User: The target is a PilZ domain protein from Paraliobacillus: MRYRRQESLRYQFPKPINGTFVILIDNIEQDKLHRSDAGNLQIIDLSPGGMKIGTDLDLPLDKKNYLLEISFMLGQEKVKMTGTIVWKKKRISGYYYGIEGLESEEKEQEIIDILKKLHLNEKKEEDS

The starting design is an 82-residue minibinder: MSPAEERREFRREYREFARQVPPTLEQAVLFLRLFNLIAAGKITEARIRRIIRRRRFSPRVKRVMARIMIRLLRREERRRRQ

Predicted starting complex, target first:
């Protein structure tokens, strides 16, 4: 088993979590941010610095001029992560994407705390 | 430079930016766009300065962003002369 510090806190959800995303692009000609309509995705796993997601949308990896703002609920907690796509895999139906987050150290710590709770809850269910 | 090396450079420079001025989404997306234009050799110093100047960012954000981008531009220009 091989992992890095943040990889040891990676949590694969028992069932993927439904969430939404917005594509963010800078429009240099108009000096402003362009936000897409929200799309649907599934969050497959979460780590302090990123996530694995699934969607039917074919998002371009080679253009690199956009960010994803991803939102989902863990219980009553709303989780948001903004990041870039770092890898893409075609599946039988849709695509998986690896997302590298652009979060501050403070936001990463909030995600770490969430992940610790998720791992503790999983351990309690196994000890039943 | 490989895609993995570009990603590491982006993360390093973005974290320097974020450490100095916690960025809004608008600032993060512009940072990404300018980084990619510089890496592709598709932008000049004058245009970088003009783009940043026209944004509704604080003077501190404008100064920090411009400093990082001009440094990156000069580094990229040195690489291309090799």
């Amino acid at each position: 088993m091989r992992y890095r510090r943040q990889e040891s806190l990676r949590y694969q959800f028992p069932k993927p979590i439904n969430g939404t995303f917005v594509i963010l692009i800078d429009n240099i000609e108009q000096d402003k941010l362009h936000r897409s309509d929200a799309g649907n995705l599934q969050i497959i796993d979460l780590s302090p610095g990123g996530m694995k997601i699934g969607t039917d949308l074919d998002l371009p990896l080679d253009k690199k001029n956009y960010l994803l703002e991803i939102s989902f609920m863990l219980g009553q907690e709303k989780v948001k992560m903004t990041g870039t796509i770092v890898w893409k895999k075609k599946r039988i139906s849709g695509y998986y994407y690896g997302i590298e987050g652009l979060e501050s150290e403070e936001k990463e710590q909030e995600i770490i705390d969430i992940l610790k709770k998720l791992h503790l809850n999983e351990k309690k269910e196994e000890d039943s | 430079m490989s895609p993995a090396e570009e990603r590491r450079e982006f993360r390093r420079e973005y974290r320097e930016f974020a450490r100095q001025v916690p960025p809004t989404l608008e600032q993060a997306v512009l940072f990404l766009r300018l980084f990619n234009l510089i890496a592709a050799g598709k932008i000049t110093e004058a245009r970088i300065r003009r783009i940043i100047r026209r944004r509704r960012f604080s003077p501190r954000v404008k100064r920090v962003m411009a400093r990082i981008m001009i440094r990156l531009l000069r580094r990229e220009e040195r690489r291309r002369r090799q």

How does it sit on the target?

Reply: Every structure and outcome here comes from computation, and none from a laboratory measurement. The binder's first helix lies against target V86, E100 and L102. Its second helix covers target strand residues L24 to D26, L33 and L67, and the loop from K64 to Y66. Its third helix and the following loop reach target D26, I28, E29 and D31.

User: The opening trial is E13Y, at a first-helix glutamate with no lasting contact with the target. How is complex formation affected?

Reply: It is predicted to be essentially unaffected. The tyrosine finds no partner either, which probably explains the indifference. The starting design remains the best design so far.

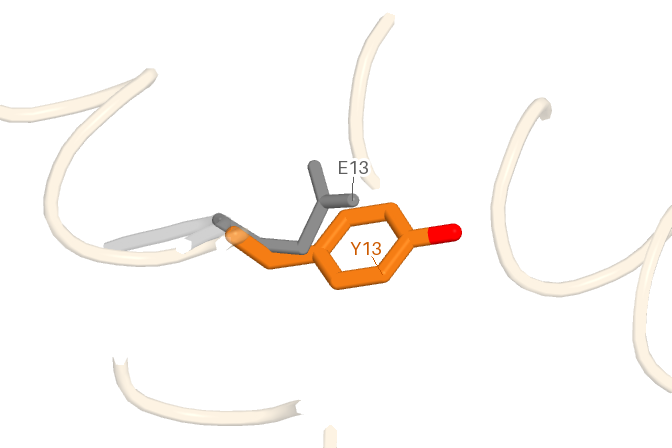
E13Y has no target residue near enough to draw; close-ups show the old side chain in gray, the new one in orange and target residues in blue. Throughout, dashed lines are the polar contacts of just the one model drawn; only those that persist from model to model count as bonds in the text.

User: In the second helix, binder L30 rests against target D26. With L30M, is binding up, down or flat?

Reply: Sharply down, in the prediction. Methionine only grazes D26, suggesting that its flexible, unbranched chain fills this spot less well. Leucine stays.

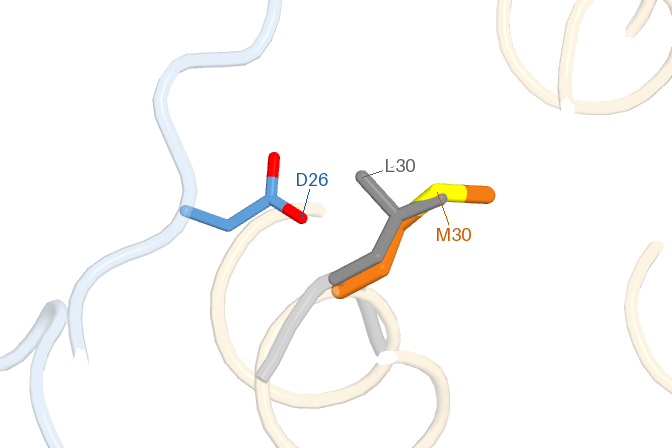
L30M beside target D26.

User: Its neighbour V29 nestles among target L24, I25, D26, L33 and L67. Does V29F give a stronger binder, a weaker one or no change?

Reply: A much weaker predicted binder. Phenylalanine keeps those partners and adds target N65 and Y66, but binder L30 leaves target D26 and binder L32 leaves target N65. The ring probably overfills the site and displaces its neighbours, so valine stays.

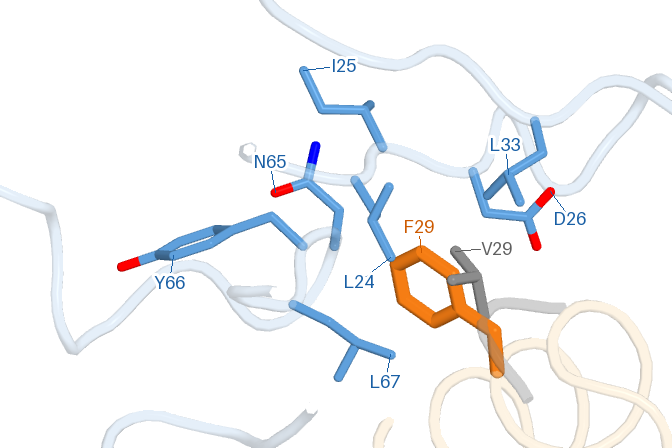
V29F with target L24, I25, D26, L33 and N65 to L67.

User: L30I changes the leucine lying against target D26 to its isomer. Gain, loss or neutral?

Reply: A large predicted loss. Isoleucine still touches D26, but binder E26 slips off target L33 and approaches the like-charged target D26, while binder V29 loses target L24. Branching nearer the backbone may shift how the helix sits. The replacement is dropped.

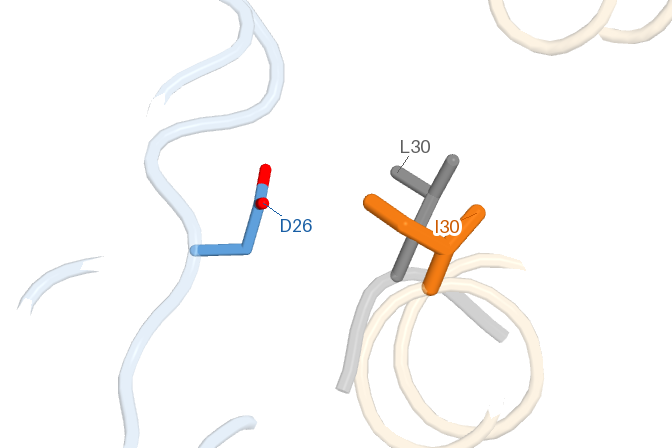
L30I next to target D26.

User: Binder P23 is in a loop and makes no persistent contact with the target. What happens to binding with P23V?

Reply: It likely goes up, according to the prediction. Valine makes no lasting contact either, so the contacts don't explain this; the loop may simply settle differently without proline's constraint. P23V joins the best design so far.

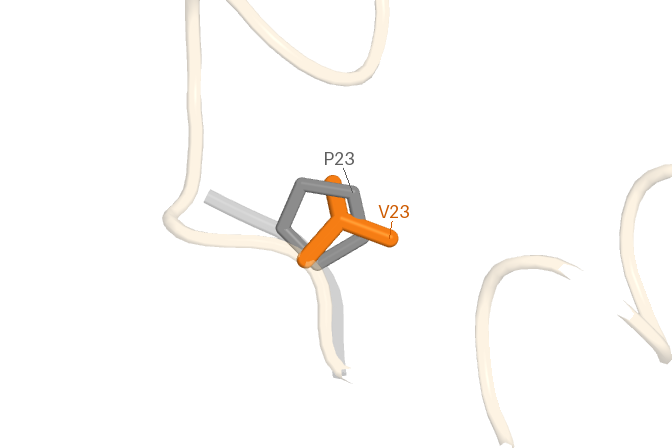
P23V, with no target residue close enough to be drawn.

User: On that background, L30Y puts an aromatic ring where leucine meets target D26. What is the effect on complex formation?

Reply: It is predicted to be strongly disfavoured. Tyrosine leans on target L33 instead, and binder V29 loses target I25. The first helix gains polar contacts, but the ring seems to fit leucine's place poorly. L30 stays.

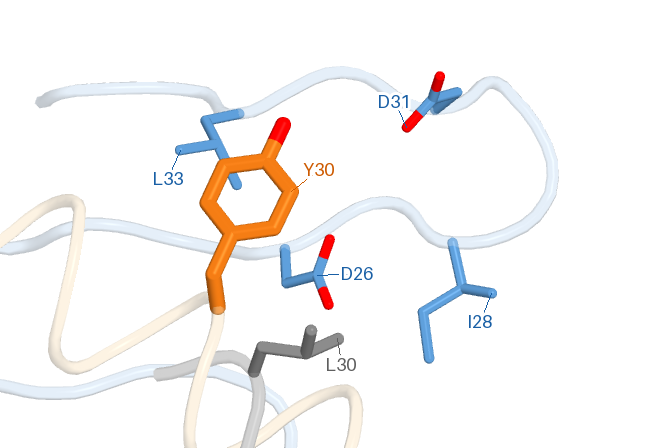
L30Y with target D26, I28, D31 and L33.

User: Binder E26, in the second helix, lies against target L33. Is E26L up, down or flat?

Reply: Predicted binding is far down. Leucine still touches L33, while binder L25 loses target T82 and binder R54 no longer rests against target D31. A hydrophobic pairing sounds suitable, and these small shifts don't clearly explain the drop. Glutamate is retained.

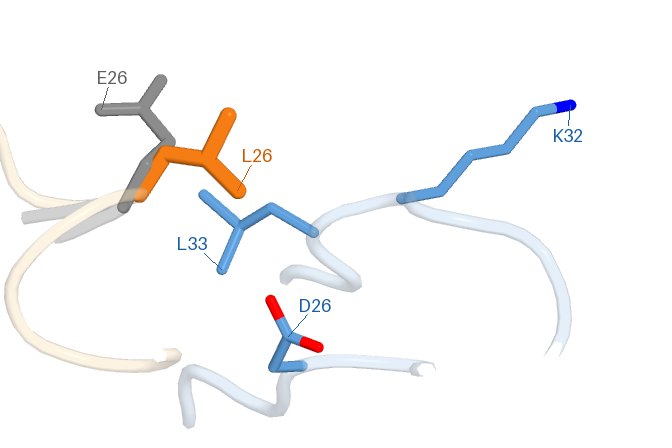
E26L near target D26, K32 and L33.

User: Binder R55, in the loop after the third helix, forms salt bridges with target D26 and D31 and lies against the latter. Is R55E stronger, weaker or unchanged?

Reply: It is predicted to be far weaker, and the binder can no longer be placed reliably on the target. A negative charge facing two aspartates would presumably trade attraction for repulsion. Arginine stays.

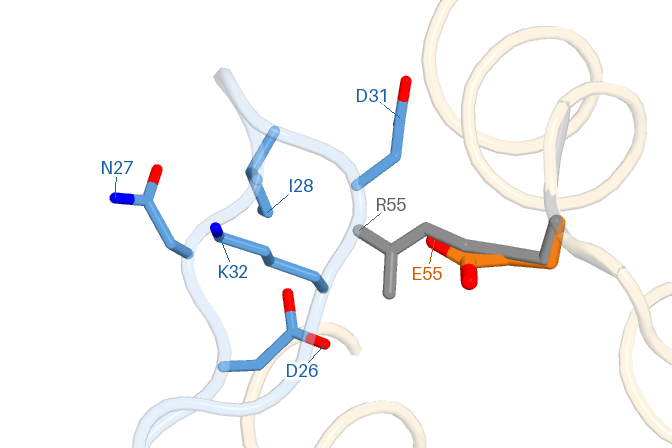
R55E laid onto the earlier design's pose, with target D26, N27, I28, D31 and K32.

User: R55S swaps that same bridging arginine for a small, uncharged residue. Gain, loss or neutral?

Reply: A large predicted loss, again with no dependable placement. Serine brings no repelling charge, so the likely problem in both variants is the missing arginine, whose long, positive side chain engages both aspartates. R55 is kept.

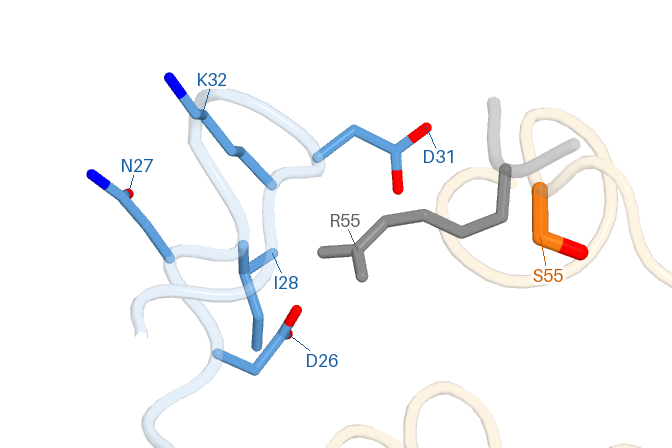
R55S with target D26, N27, I28, D31 and K32.

User: In the first helix, binder R11 lies along target E100 and forms a salt bridge with it. What happens with R11L?

Reply: Predicted binding goes up. Leucine keeps the contact with E100, and binder R15 takes over the salt bridge. The two jobs may be done better by separate residues, with helix-friendly leucine covering the surface and R15 supplying charge. The best design so far now carries P23V and R11L.

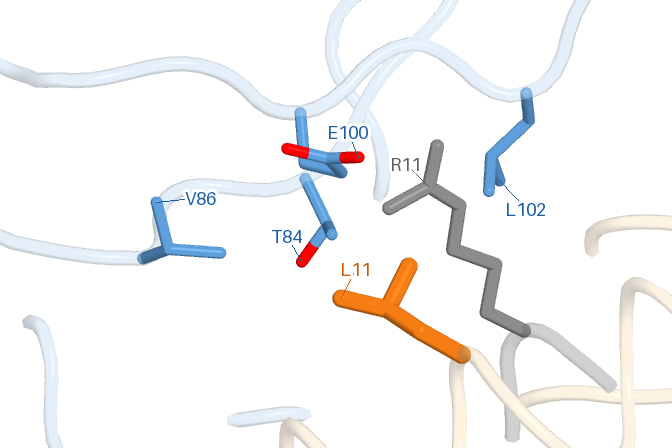
R11L among target T84, V86, E100 and L102.

User: Binder L32, in the second helix, sits against target N65, Y66 and L67. How does L32Y affect complex formation?

Reply: It is predicted to be disfavoured. Tyrosine keeps Y66 and L67 and reaches target K64 and T84, but leaves N65. Binder N36 also loses a hydrogen bond to N65, and binder R7 replaces R15 in the bridge to target E100. The larger ring probably disturbs the fit along this loop, so leucine stays.

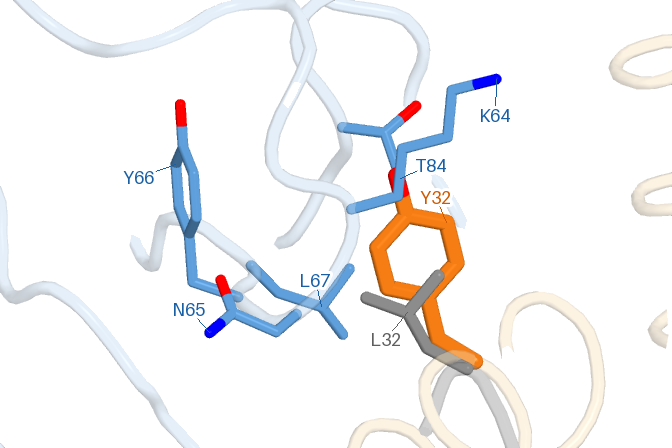
L32Y with target K64 to L67 and T84.

User: L30N offers a polar amide in place of the leucine touching target D26. Up, down or flat?

Reply: Steeply down, as modelled. Asparagine hydrogen-bonds to D26, and binder R33 loses its bond to that residue's backbone. The new bond apparently cannot substitute for leucine's nonpolar cover, and it is not carried forward.

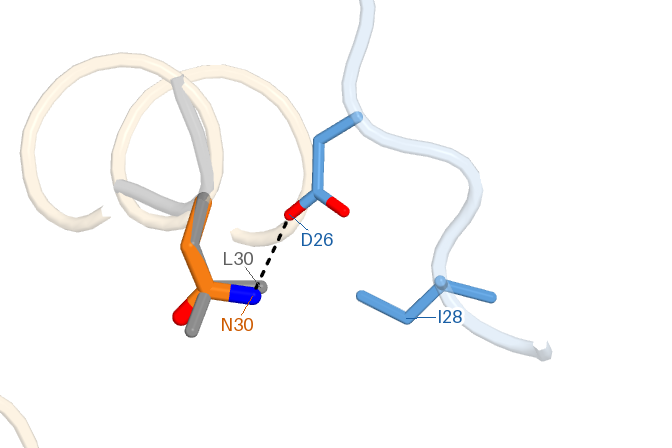
L30N beside target D26 and I28.

User: And L30H, at the same leucine against target D26: stronger, weaker or no change?

Reply: A far weaker predicted binder. Histidine both touches D26 and hydrogen-bonds to it, while binder R33 again loses its backbone bond. With methionine, isoleucine, tyrosine and asparagine also faring badly, the position seems to need leucine's particular shape as well as its nonpolar character. L30 remains.

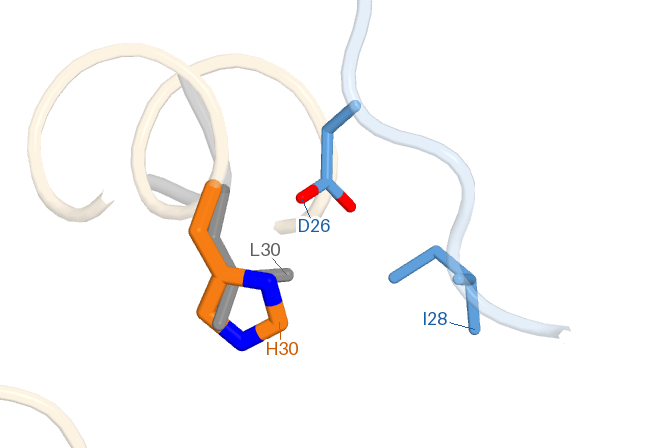
L30H beside target D26 and I28.

User: Binder Y14, in the first helix, rests on target L102. Is Y14I a gain, a loss or neutral?

Reply: A large predicted loss. Isoleucine still touches L102, and binder L11 adds a contact with target T84, so the contacts alone don't account for it. Tyrosine's broad ring may cover L102 better, and it is kept.

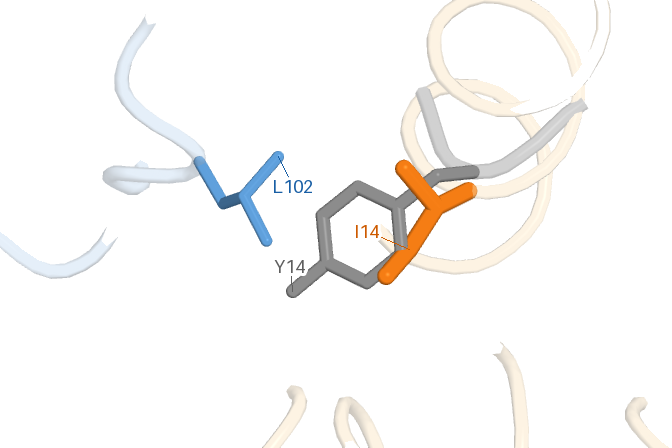
Y14I against target L102.

User: Binder N36, in the second helix, touches target K64 and hydrogen-bonds to its backbone and to target N65. What happens with N36Q?

Reply: Binding is expected to go down. Glutamine keeps both K64 interactions but loses the N65 bond, and binder R33 loses hold of target N65 and the D26 backbone. The extra carbon probably puts the amide out of position to serve both loop residues. Asparagine stays.

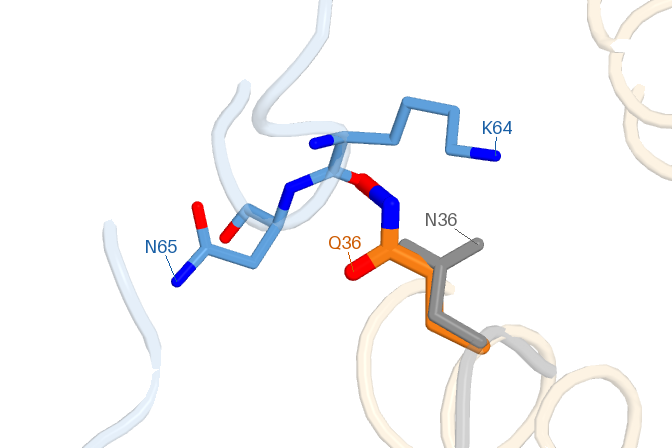
N36Q with target K64 and N65.

User: Binder L25, early in the second helix, contacts target L24 and T82. What does L25P do to complex formation?

Reply: It is predicted to be favoured. Proline only brushes target L24, E69 and T82. Binder Y14 gains a hydrogen bond to the backbone of target L102, while binder R33 loses its bond to the D26 backbone, so that bond looks dispensable. The contacts give no clear explanation, though proline often suits a helix's first turn and may steady it. L25P is carried forward.

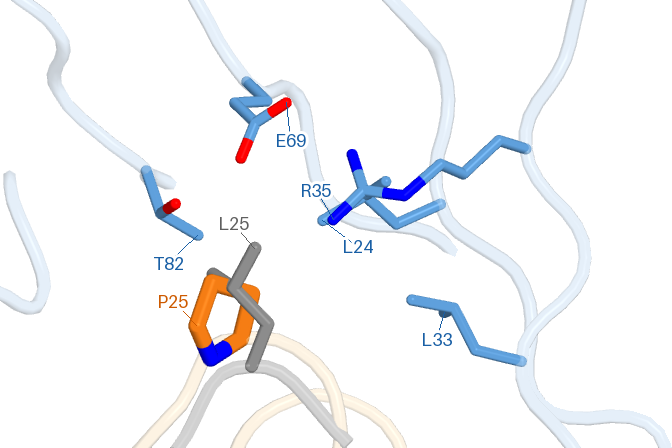
L25P with target L24, L33, R35, E69 and T82.

User: Which design is best overall?

Reply: The one combining P23V, R11L and L25P, which is predicted to bind far better than the start and has a confidently modelled interface: MSPAEERREFLREYREFARQVPVTPEQAVLFLRLFNLIAAGKITEARIRRIIRRRRFSPRVKRVMARIMIRLLRREERRRRQ

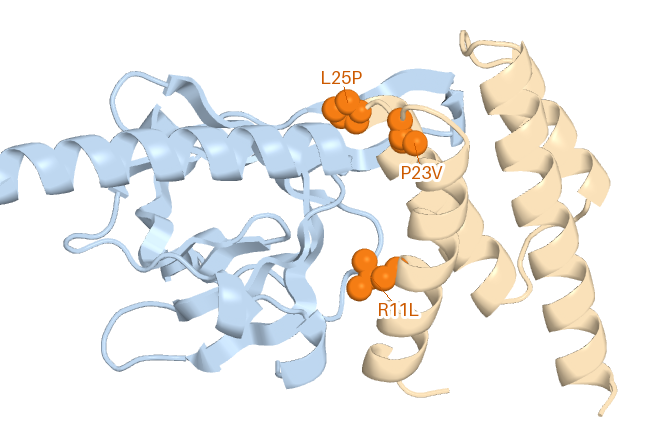
The whole final complex, with the target pale blue, the binder pale orange and side chains that differ from the start as orange spheres.

User: What does this target want from a binder?

Reply: The predictions favour a closely fitted second helix: compact V29 against target L24 to D26, L33 and L67, leucine at binder position 30 over target D26, and binder L32 and the short amide of N36 along the target's K64 to L67 stretch. They also favour keeping binder E26 beside target L33.

On one flank, they favour arginine at binder position 55 to bridge target D26 and D31. On the other, they favour binder Y14 against target L102, and L11 against target E100 with R15 providing the salt bridge. Valine at binder position 23 and proline at 25 help despite little or no contact.

They argue against aromatic rings at binder positions 29 and 32, any tested substitute for L30, a longer amide at 36, leucine at 26, isoleucine at 14 and giving up the positive charge at 55. Added contacts alone are a poor guide, because the predictions here seem to reward fit more than reach.